Engineer: How does a small helical binder hold a surface where oily and aromatic side chains lie among positively charged arginines? The site belongs to a bacterial protein with an IS200-like transposase domain, and the binder is a 64-residue miniprotein.

Target: MKFFMPRIGRAVAAGFPHHVIQRGNNREQVFFKEKDRKQYLSLLKKYSVKWKSSIIAYCLMNNHVHLLTKPESDESLFKMMQGLTLCYTQHINRTYQRTGRLWESRYHSCIVDHEKYLWAVARYIEQNPVRAGLVKNRNIGVRSTHHTKL

Starting binder: GISKEEMFAVMAAWYELKDEKPDDDELTKKGDNLLHEMMEAYMDGDVEKFIETKDELAELIKSN

The two are predicted to dock like this:
Amino acid sequence: MKFFMPRIGRAVAAGFPHHVIQRGNNREQVFFKEKDRKQYLSLLKKYSVKWKSSIIAYCLMNNHVHLLTKPESDESLFKMMQGLTLCYTQHINRTYQRTGRLWESRYHSCIVDHEKYLWAVARYIEQNPVRAGLVKNRNIGVRSTHHTKL
Amino acid sequence: GISKEEMFAVMAAWYELKDEKPDDDELTKKGDNLLHEMMEAYMDGDVEKFIETKDELAELIKSN
């Protein structure tokens, strides 16, 4: 019997920003207290550095996240998200005595391959109401010299 | 399917218009709401709602 390989996404997008969205399972909350957002950001910093996927902007909603990130290699985004979501799920499950899935089985991502789209996505992410930020630190990121056009 | 390129293009065009008419509160409310609805439809994989809200936002931009 022949097997069919699912189409591997256009994951060869190293050097381009990606808009990443990940939702809680069944649209359930993934952040319960401010300390959970701080833990997620700590893990985001750790895994973005480890797997070389620079964080440009983020928004942490109650039941999903938006990231704007620029992977340096074909595997950077996947490896970053894999480690981040595993460790964050373990934190939530231990803290609140839960078992099982916290997140949908995969994140959604798309390439942001034009500068004007990058600024539009960053602006959308930054204006979301719960916890958002543009990252201006070169250790993570992106030259932020032009967001005043907003 | 959902065209991510079209999504980004209408989003960028909305922010350009919003910046051109910063004092038009009704336009801002309407456009921001359509953008939010479009993004929710994208996250849900709701192709029909995505196209509807994208086209409404595009028409709002075109007419202003």
């Amino acid at each position: 019997m022949k097997f069919f390989m699912p189409r591997i996404g256009r994951a060869v997008a190293a050097g381009f920003p990606h808009h990443v969205i990940q939702r809680g399972n069944n649209r359930e909350q993934v952040f319960f207290k401010e300390k959970d957002r701080k833990q997620y950001l700590s893990l985001l910093k750790k895994y973005s550095v480890k797997w070389k996927s620079s964080i440009i902007a983020y928004c942490l909603m109650n039941n999903h996240v938006h990231l704007l990130t620029k992977p340096e290699s074909d595997e950077s985004l996947f490896k970053m998200m894999q480690g981040l979501t595993l460790c964050y799920t373990q934190h939530i499950n231990r803290t609140y005595q839960r078992t099982g899935r916290l997140w949908e089985s995969r994140y959604h991502s798309c390439i942001v391959d034009h500068e004007k789209y990058l600024w539009a996505v960053a602006r959308y992410i930054e204006q979301n109401p719960v916890r958002a930020g543009l990252v201006k630190n070169r250790n993570i990121g992106v030259r932020s010299t032009h967001h005043t056009k907003l | 399917g959902i065209s991510k390129e079209e999504m980004f293009a209408v989003m960028a065009a909305w922010y350009e218009l919003k910046d051109e008419k910063p004092d038009d509160d009704e336009l801002t409310k309407k456009g921001d709401n359509l953008l939010h609805e479009m993004m929710e439809a994208y996250m849900d994989g709701d192709v029909e709602k995505f196209i509807e809200t994208k086209d409404e936002l595009a028409e709002l931009i075109k007419s202003n």

Analyst: It has to cover the nonpolar patches while accommodating those charges. All structures and binding outcomes here come from computation, not experiment. Initially, the binder's first helix lays F8, M11 and Y15 against a helical stretch of the target spanning Y117 to Y124. Its second helix brings M39, Y42 and M43 to the target's strands, around H19 and I21. Binder D19 pairs with target R123, and binder D44 with target R23 and R27. This design is our first reference, and any mutant that improves on the reference replaces it.

Engineer: What do Y15→F and M39→K do to the binder?

Analyst: The mutant is predicted to bind more weakly, and its placement is uncertain. In the reference, Y15 rests against target A120, R123 and Y124, and M39 against H19, H66 and Y124. Losing a hydroxyl or putting charge into a packed position could each be responsible.

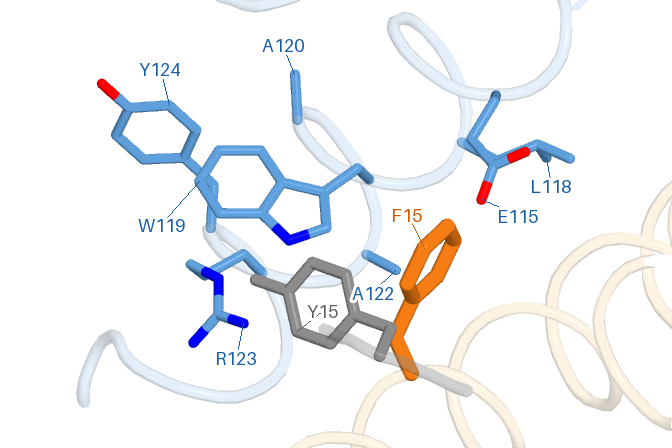
Y15→F near target A120, R123 and Y124, with the old side chain gray, the new one orange and target residues blue. Dashes in these pictures mark polar contacts in a single prediction; the text follows the consensus of the predictions, so the two can differ.

Engineer: And A12→V, Y15→T, D19→E and H36→Q together?

Analyst: These are predicted to diminish binding, with no reliable arrangement to inspect. A12 and H36 only graze the target beforehand. Threonine cannot match the reach of Y15, and glutamate lengthens the partner of target R123, but the four effects are inseparable.

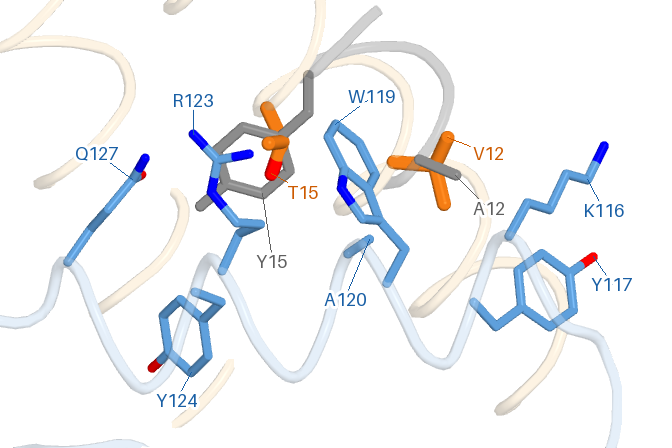
Y15→T and A12→V beside target K116, Y117, A120, R123 and Y124.

Engineer: How about K4→R, E5→M, L35→I and D44→E?

Analyst: The set is predicted to be neutral, so the reference stays. R4 still touches target C110 but loses lysine's hydrogen bond to the S109 backbone, and M5 gives up the bond to Y117. I35 keeps contact with target Y124, while E44 pairs with R27 but no longer R23.

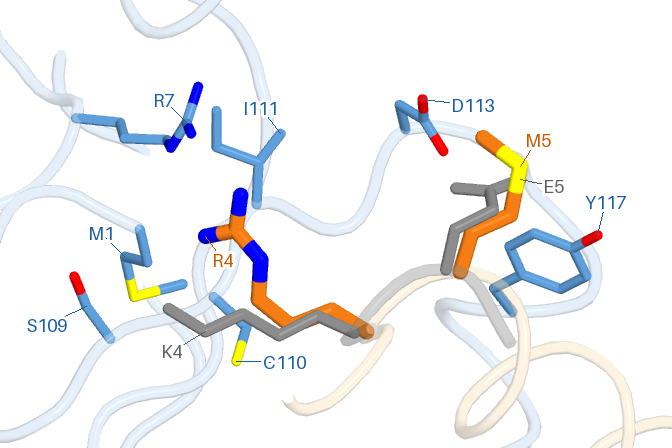
K4→R and E5→M near target S109, C110, D113 and Y117.

Engineer: What about M43→I alone, in the second helix?

Analyst: Predicted binding is essentially unchanged, and methionine stays. Isoleucine keeps the contact with target I21 and trades H64 for R23, apparently an even exchange.

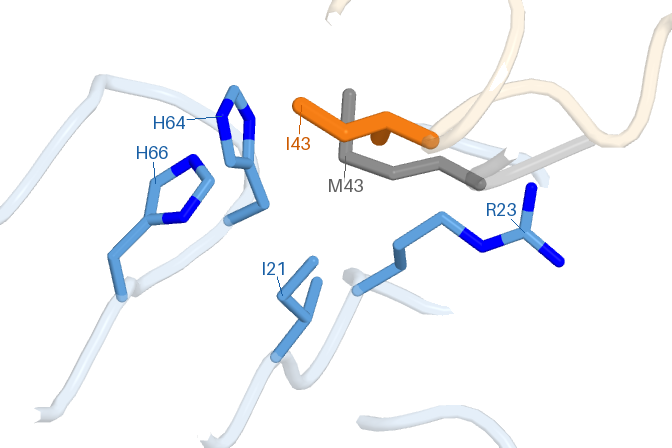
M43→I among target I21, R23, H64 and H66.

Engineer: And A12→V alone, in the first helix?

Analyst: This substitution is predicted to stabilize the complex, and the mutant becomes the reference. Alanine only brushes target K116, Y117 and A120, whereas valine sits firmly against K116 and Y117. Its extra methyl groups probably fill a gap, outweighing the lost packing between binder E5 and Y117. Its earlier showing in a group of four concealed that benefit.

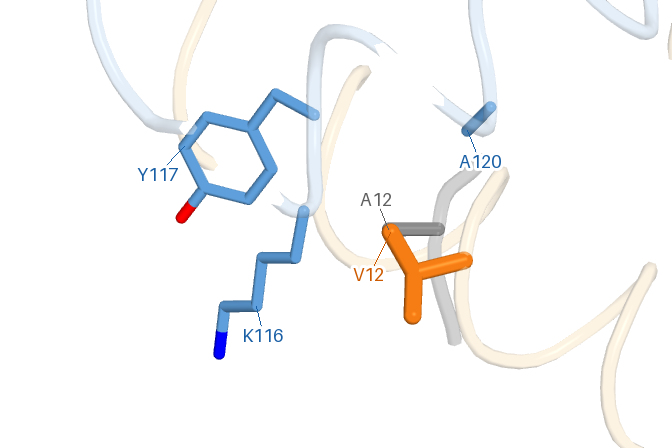
A12→V beside target K116, Y117 and A120.

Engineer: What follows from D32→Y with D44→N?

Analyst: The pair is predicted to be strongly deleterious, leaving the binder's position unresolved. D32 has only a glancing contact with target R131, but D44 forms salt bridges with R23 and R27, which uncharged asparagine cannot do. That loss is a plausible cause, as is the bulk of tyrosine.

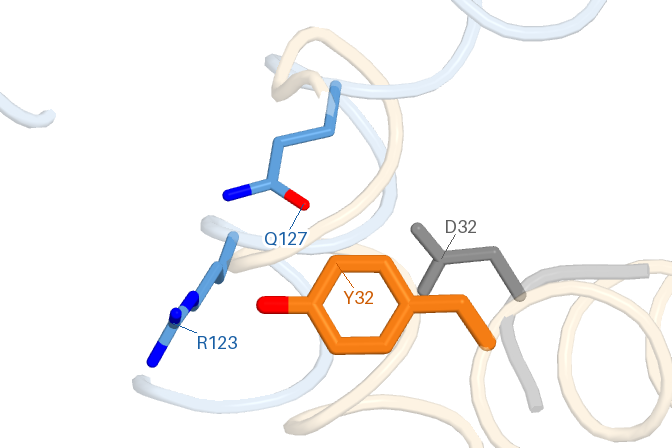
D32→Y near target R123 and Q127, with the mutant overlaid on the reference pose.

Engineer: Take E5→W and Y15→Q, both in the first helix.

Analyst: Weaker binding is predicted. W5 gains contact with target D113 and Y117. Q15 touches W119, A120 and R123 and hydrogen-bonds to R123, but no longer reaches Y124. Elsewhere, binder E16 meets target W119 and binder H36 stops leaning on R131. The additions may not compensate for losing an aromatic ring beside Y124.

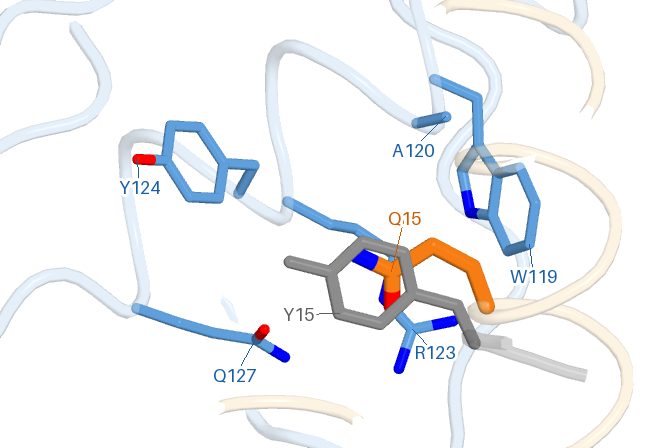
Y15→Q among target W119, A120, R123 and Y124.

Engineer: What happens with E5→D, F8→Y, N33→D and H36→D?

Analyst: Together they are predicted to boost binding, and all four carry forward. Y8 keeps phenylalanine's contacts with target C110, Y117 and V121, adds V112, and hydrogen-bonds to the I111 backbone. D36 turns histidine's hydrogen bond with target R131 into a salt bridge and also bonds to Y124, while binder K4 pairs with target D113. These polar links probably help, though none is isolated. D33 has no lasting contact, and D5 sits near the like charge of target D113.

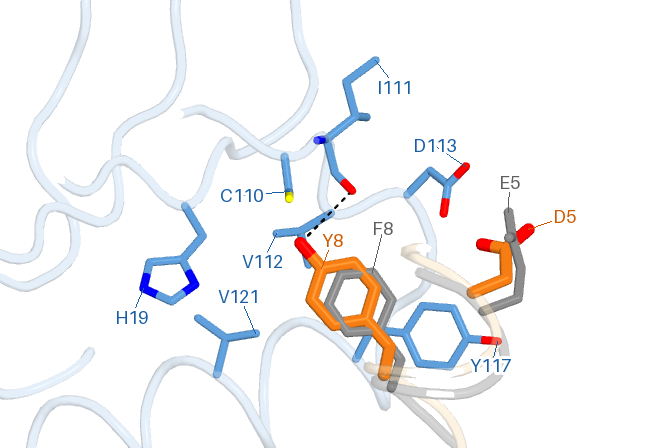
F8→Y and E5→D near target C110, I111, D113, Y117 and V121.

Engineer: And Y15→R with D44→K?

Analyst: They are predicted to destabilize the complex severely, and no dependable pose emerges. In the reference, Y15 lies against target R123 and D44 pairs with R23 and R27. Both substitutions would put positive charge beside arginines, so repulsion is a likely contributor.

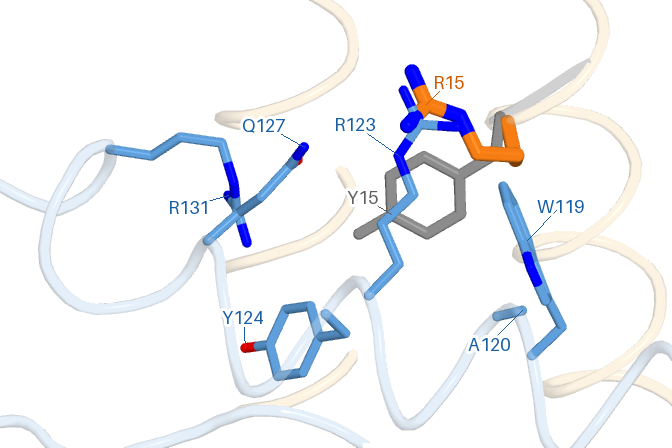
Y15→R near target A120, R123 and Y124, with the mutant superimposed on the reference pose.

Engineer: What about combining L35→I and M43→I?

Analyst: This mutant is predicted to bind more tightly and takes over as the reference. I35 touches target Y124 as leucine does, and I43 adds R23 to its I21 contact. Binder Y8 now hydrogen-bonds to target H19, and K4 to the I111 backbone, although the K4–D113 salt bridge and D36–Y124 bond disappear. Both substitutions appear in earlier neutral mutants, so the gain may depend on their pairing or on the changed background.

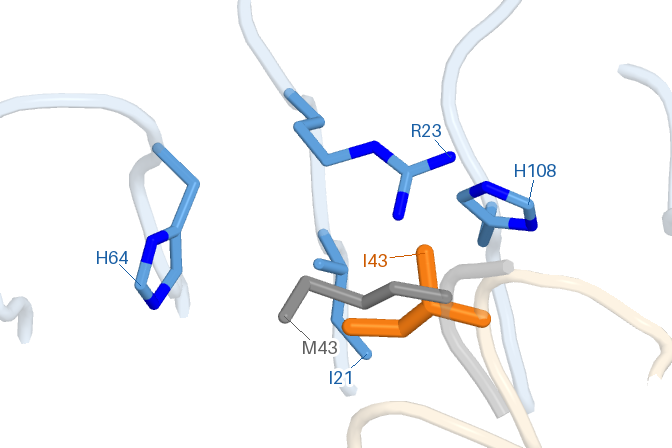
M43→I beside target I21, R23, H64 and H108.

Engineer: How do I2→E, in the opening loop, and Y8→W fare?

Analyst: They are predicted to be deleterious. Position 2 has no persistent target contact either way. W8 spreads onto target I111 and V112 but lacks tyrosine's bond to H19, and binder K4 loses its backbone bond to I111. A well-placed hydroxyl may matter more here than a larger ring.

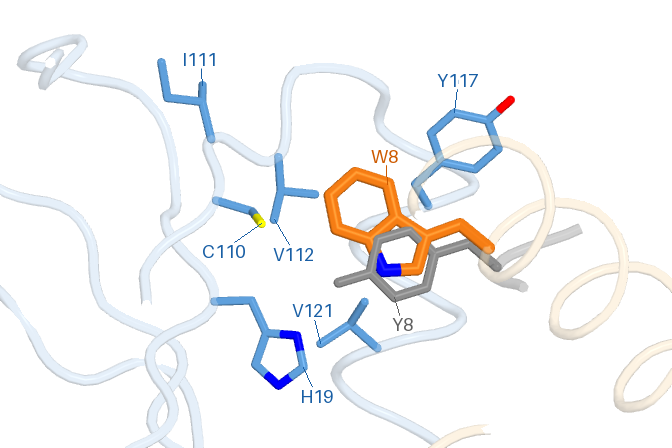
Y8→W among target H19, C110, I111, Y117 and V121.

Engineer: And K4→G, D32→S, I35→V and M39→Q?

Analyst: This combination is predicted to diminish binding. G4 loses the bond to target I111 and scarcely reaches C110. Q39 retains Y124 but gives up H19 and H66. V35 still meets Y124, and S32, like aspartate, only skims Q127. Despite some gains elsewhere, the losses at positions 4 and 39 seem the likeliest explanation.

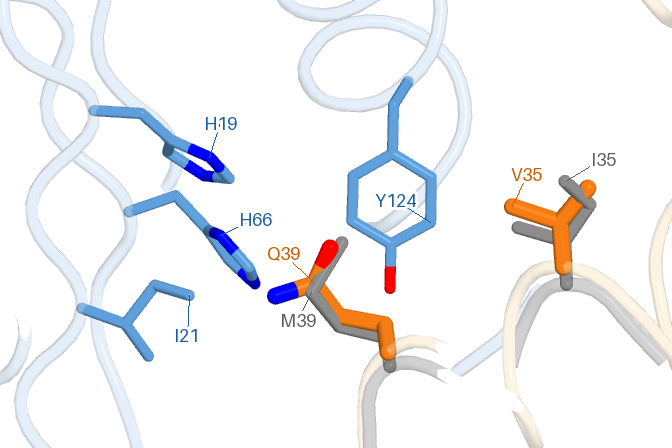
M39→Q and I35→V near target H19, I21, H66 and Y124.

Engineer: What do I2→L and A9→G do?

Analyst: The pair is predicted to be beneficial, giving a new reference. Their own contacts don't explain it: position 2 remains unengaged, and position 9 still just brushes target Y117. Elsewhere, binder K4 regains target D113, D5 bonds to Y117 and D36 to Y124, while M39 leaves H66. A small shift in fit may be responsible.

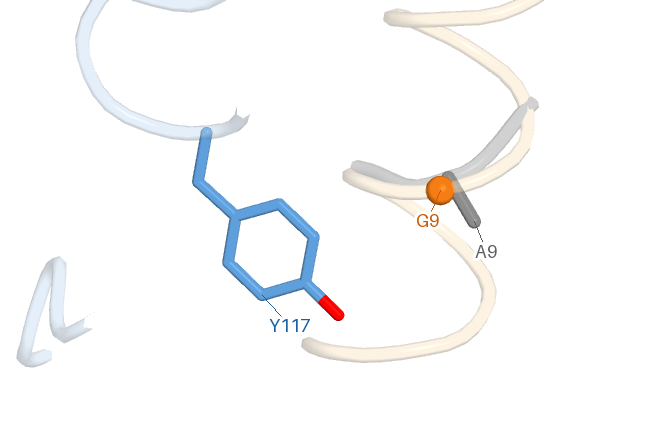
A9→G beside target Y117.

Engineer: What about Y15→R with D33→F?

Analyst: Much weaker binding is predicted, without a trustworthy placement. Y15 covers target W119, A120, R123 and Y124 in the reference, while D33 has no regular partner. That points toward replacing the ring with a positive charge beside R123, though F33 may contribute.

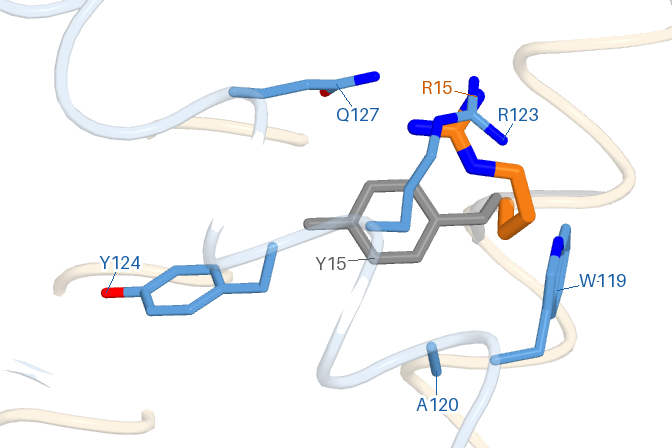
Y15→R near target W119, A120, R123 and Y124, with the mutant laid over the reference pose.

Engineer: And M11→I with I43→D?

Analyst: These are predicted to diminish binding sharply, and the binder's location is again unclear. In the reference, M11 nestles against target A120 and Y124, and I43 against I21 and H108. Branching may fit poorly at 11, and aspartate at 43 would put charge against nonpolar I21, even with R23 nearby.

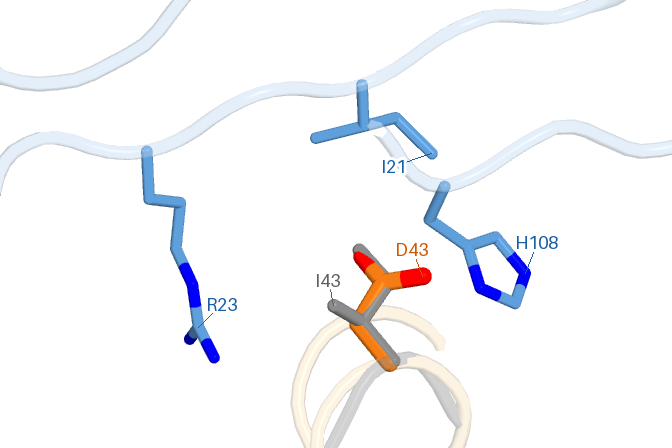
I43→D near target I21, R23 and H108, with the mutant placed on the reference pose.

Engineer: Suppose we restore two starting residues, with Y8→F and V12→A.

Analyst: The mutant is predicted to bind far more weakly. F8 keeps the nonpolar contacts but cannot bond to target H19, and A12 holds K116 while losing Y117. The bonds from binder D5 to Y117 and D36 to Y124 also vanish. This fits valine's isolated benefit and suggests a role for the hydroxyl.

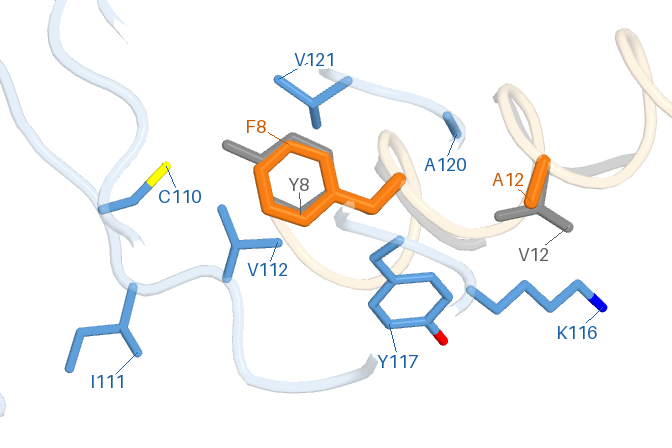
Y8→F and V12→A near target C110, K116, Y117 and V121.

Engineer: And enlarging those positions, with Y8→W and V12→F?

Analyst: That is predicted to destabilize the complex greatly. W8 again lacks the bond to target H19, and F12 trades Y117 for W119. Binder K4 and E16 lose their salt bridges to target D113 and K116, and D5 loses its bond to Y117. The larger rings may displace the first helix.

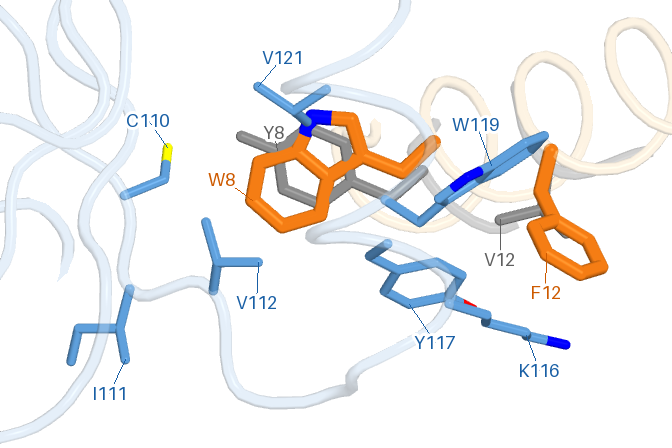
Y8→W and V12→F near target C110, K116, Y117, W119 and V121.

Engineer: Which design comes out best overall?

Analyst: The reference established by I2→L and A9→G. It also carries E5→D, F8→Y, A12→V, N33→D, L35→I, H36→D and M43→I. It is predicted to bind much more tightly than the starting design, and its interface is modelled with confidence.

Final binder: GLSKDEMYGVMVAWYELKDEKPDDDELTKKGDDLIDEMMEAYIDGDVEKFIETKDELAELIKSN

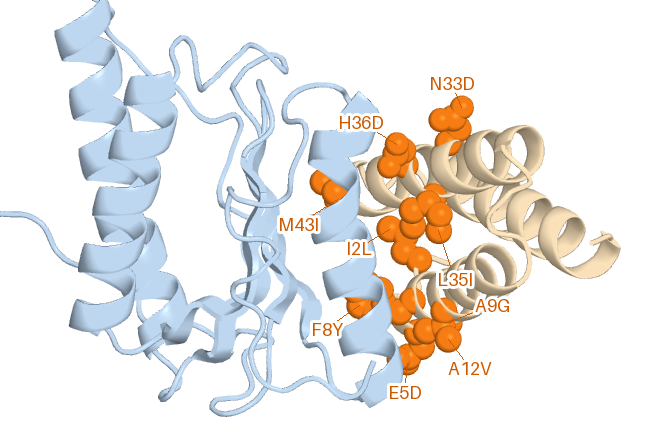
The whole final complex, with the target pale blue, the binder pale orange and side chains that differ from the start shown as orange spheres.

Engineer: So what does this target want from a binder?

Analyst: The predictions favor a closely fitted, largely nonpolar center. On the binder's first helix, that means tyrosine at 8, with its ring against target Y117 and V121 and its hydroxyl toward H19. It also means a modest branched side chain at 12, and tyrosine at 15 across target W119, A120, R123 and Y124. Binder M11, I35 and M39 gather around target Y124, while I43 covers I21.

Around that center, they favor complementary charges: binder E16 for target K116, D19 for R123, D36 for R131, E40 for R27, and D44 for R23 and R27. Binder K4 answers the acidic target D113.

They disfavor positive charge at 15 or 44, charged or polar replacements at 39, aspartate at 43, and oversized rings at 8 and 12. Only valine at 12 shows a predicted gain on its own, so the other preferences are inferred from modelled contacts and grouped substitutions.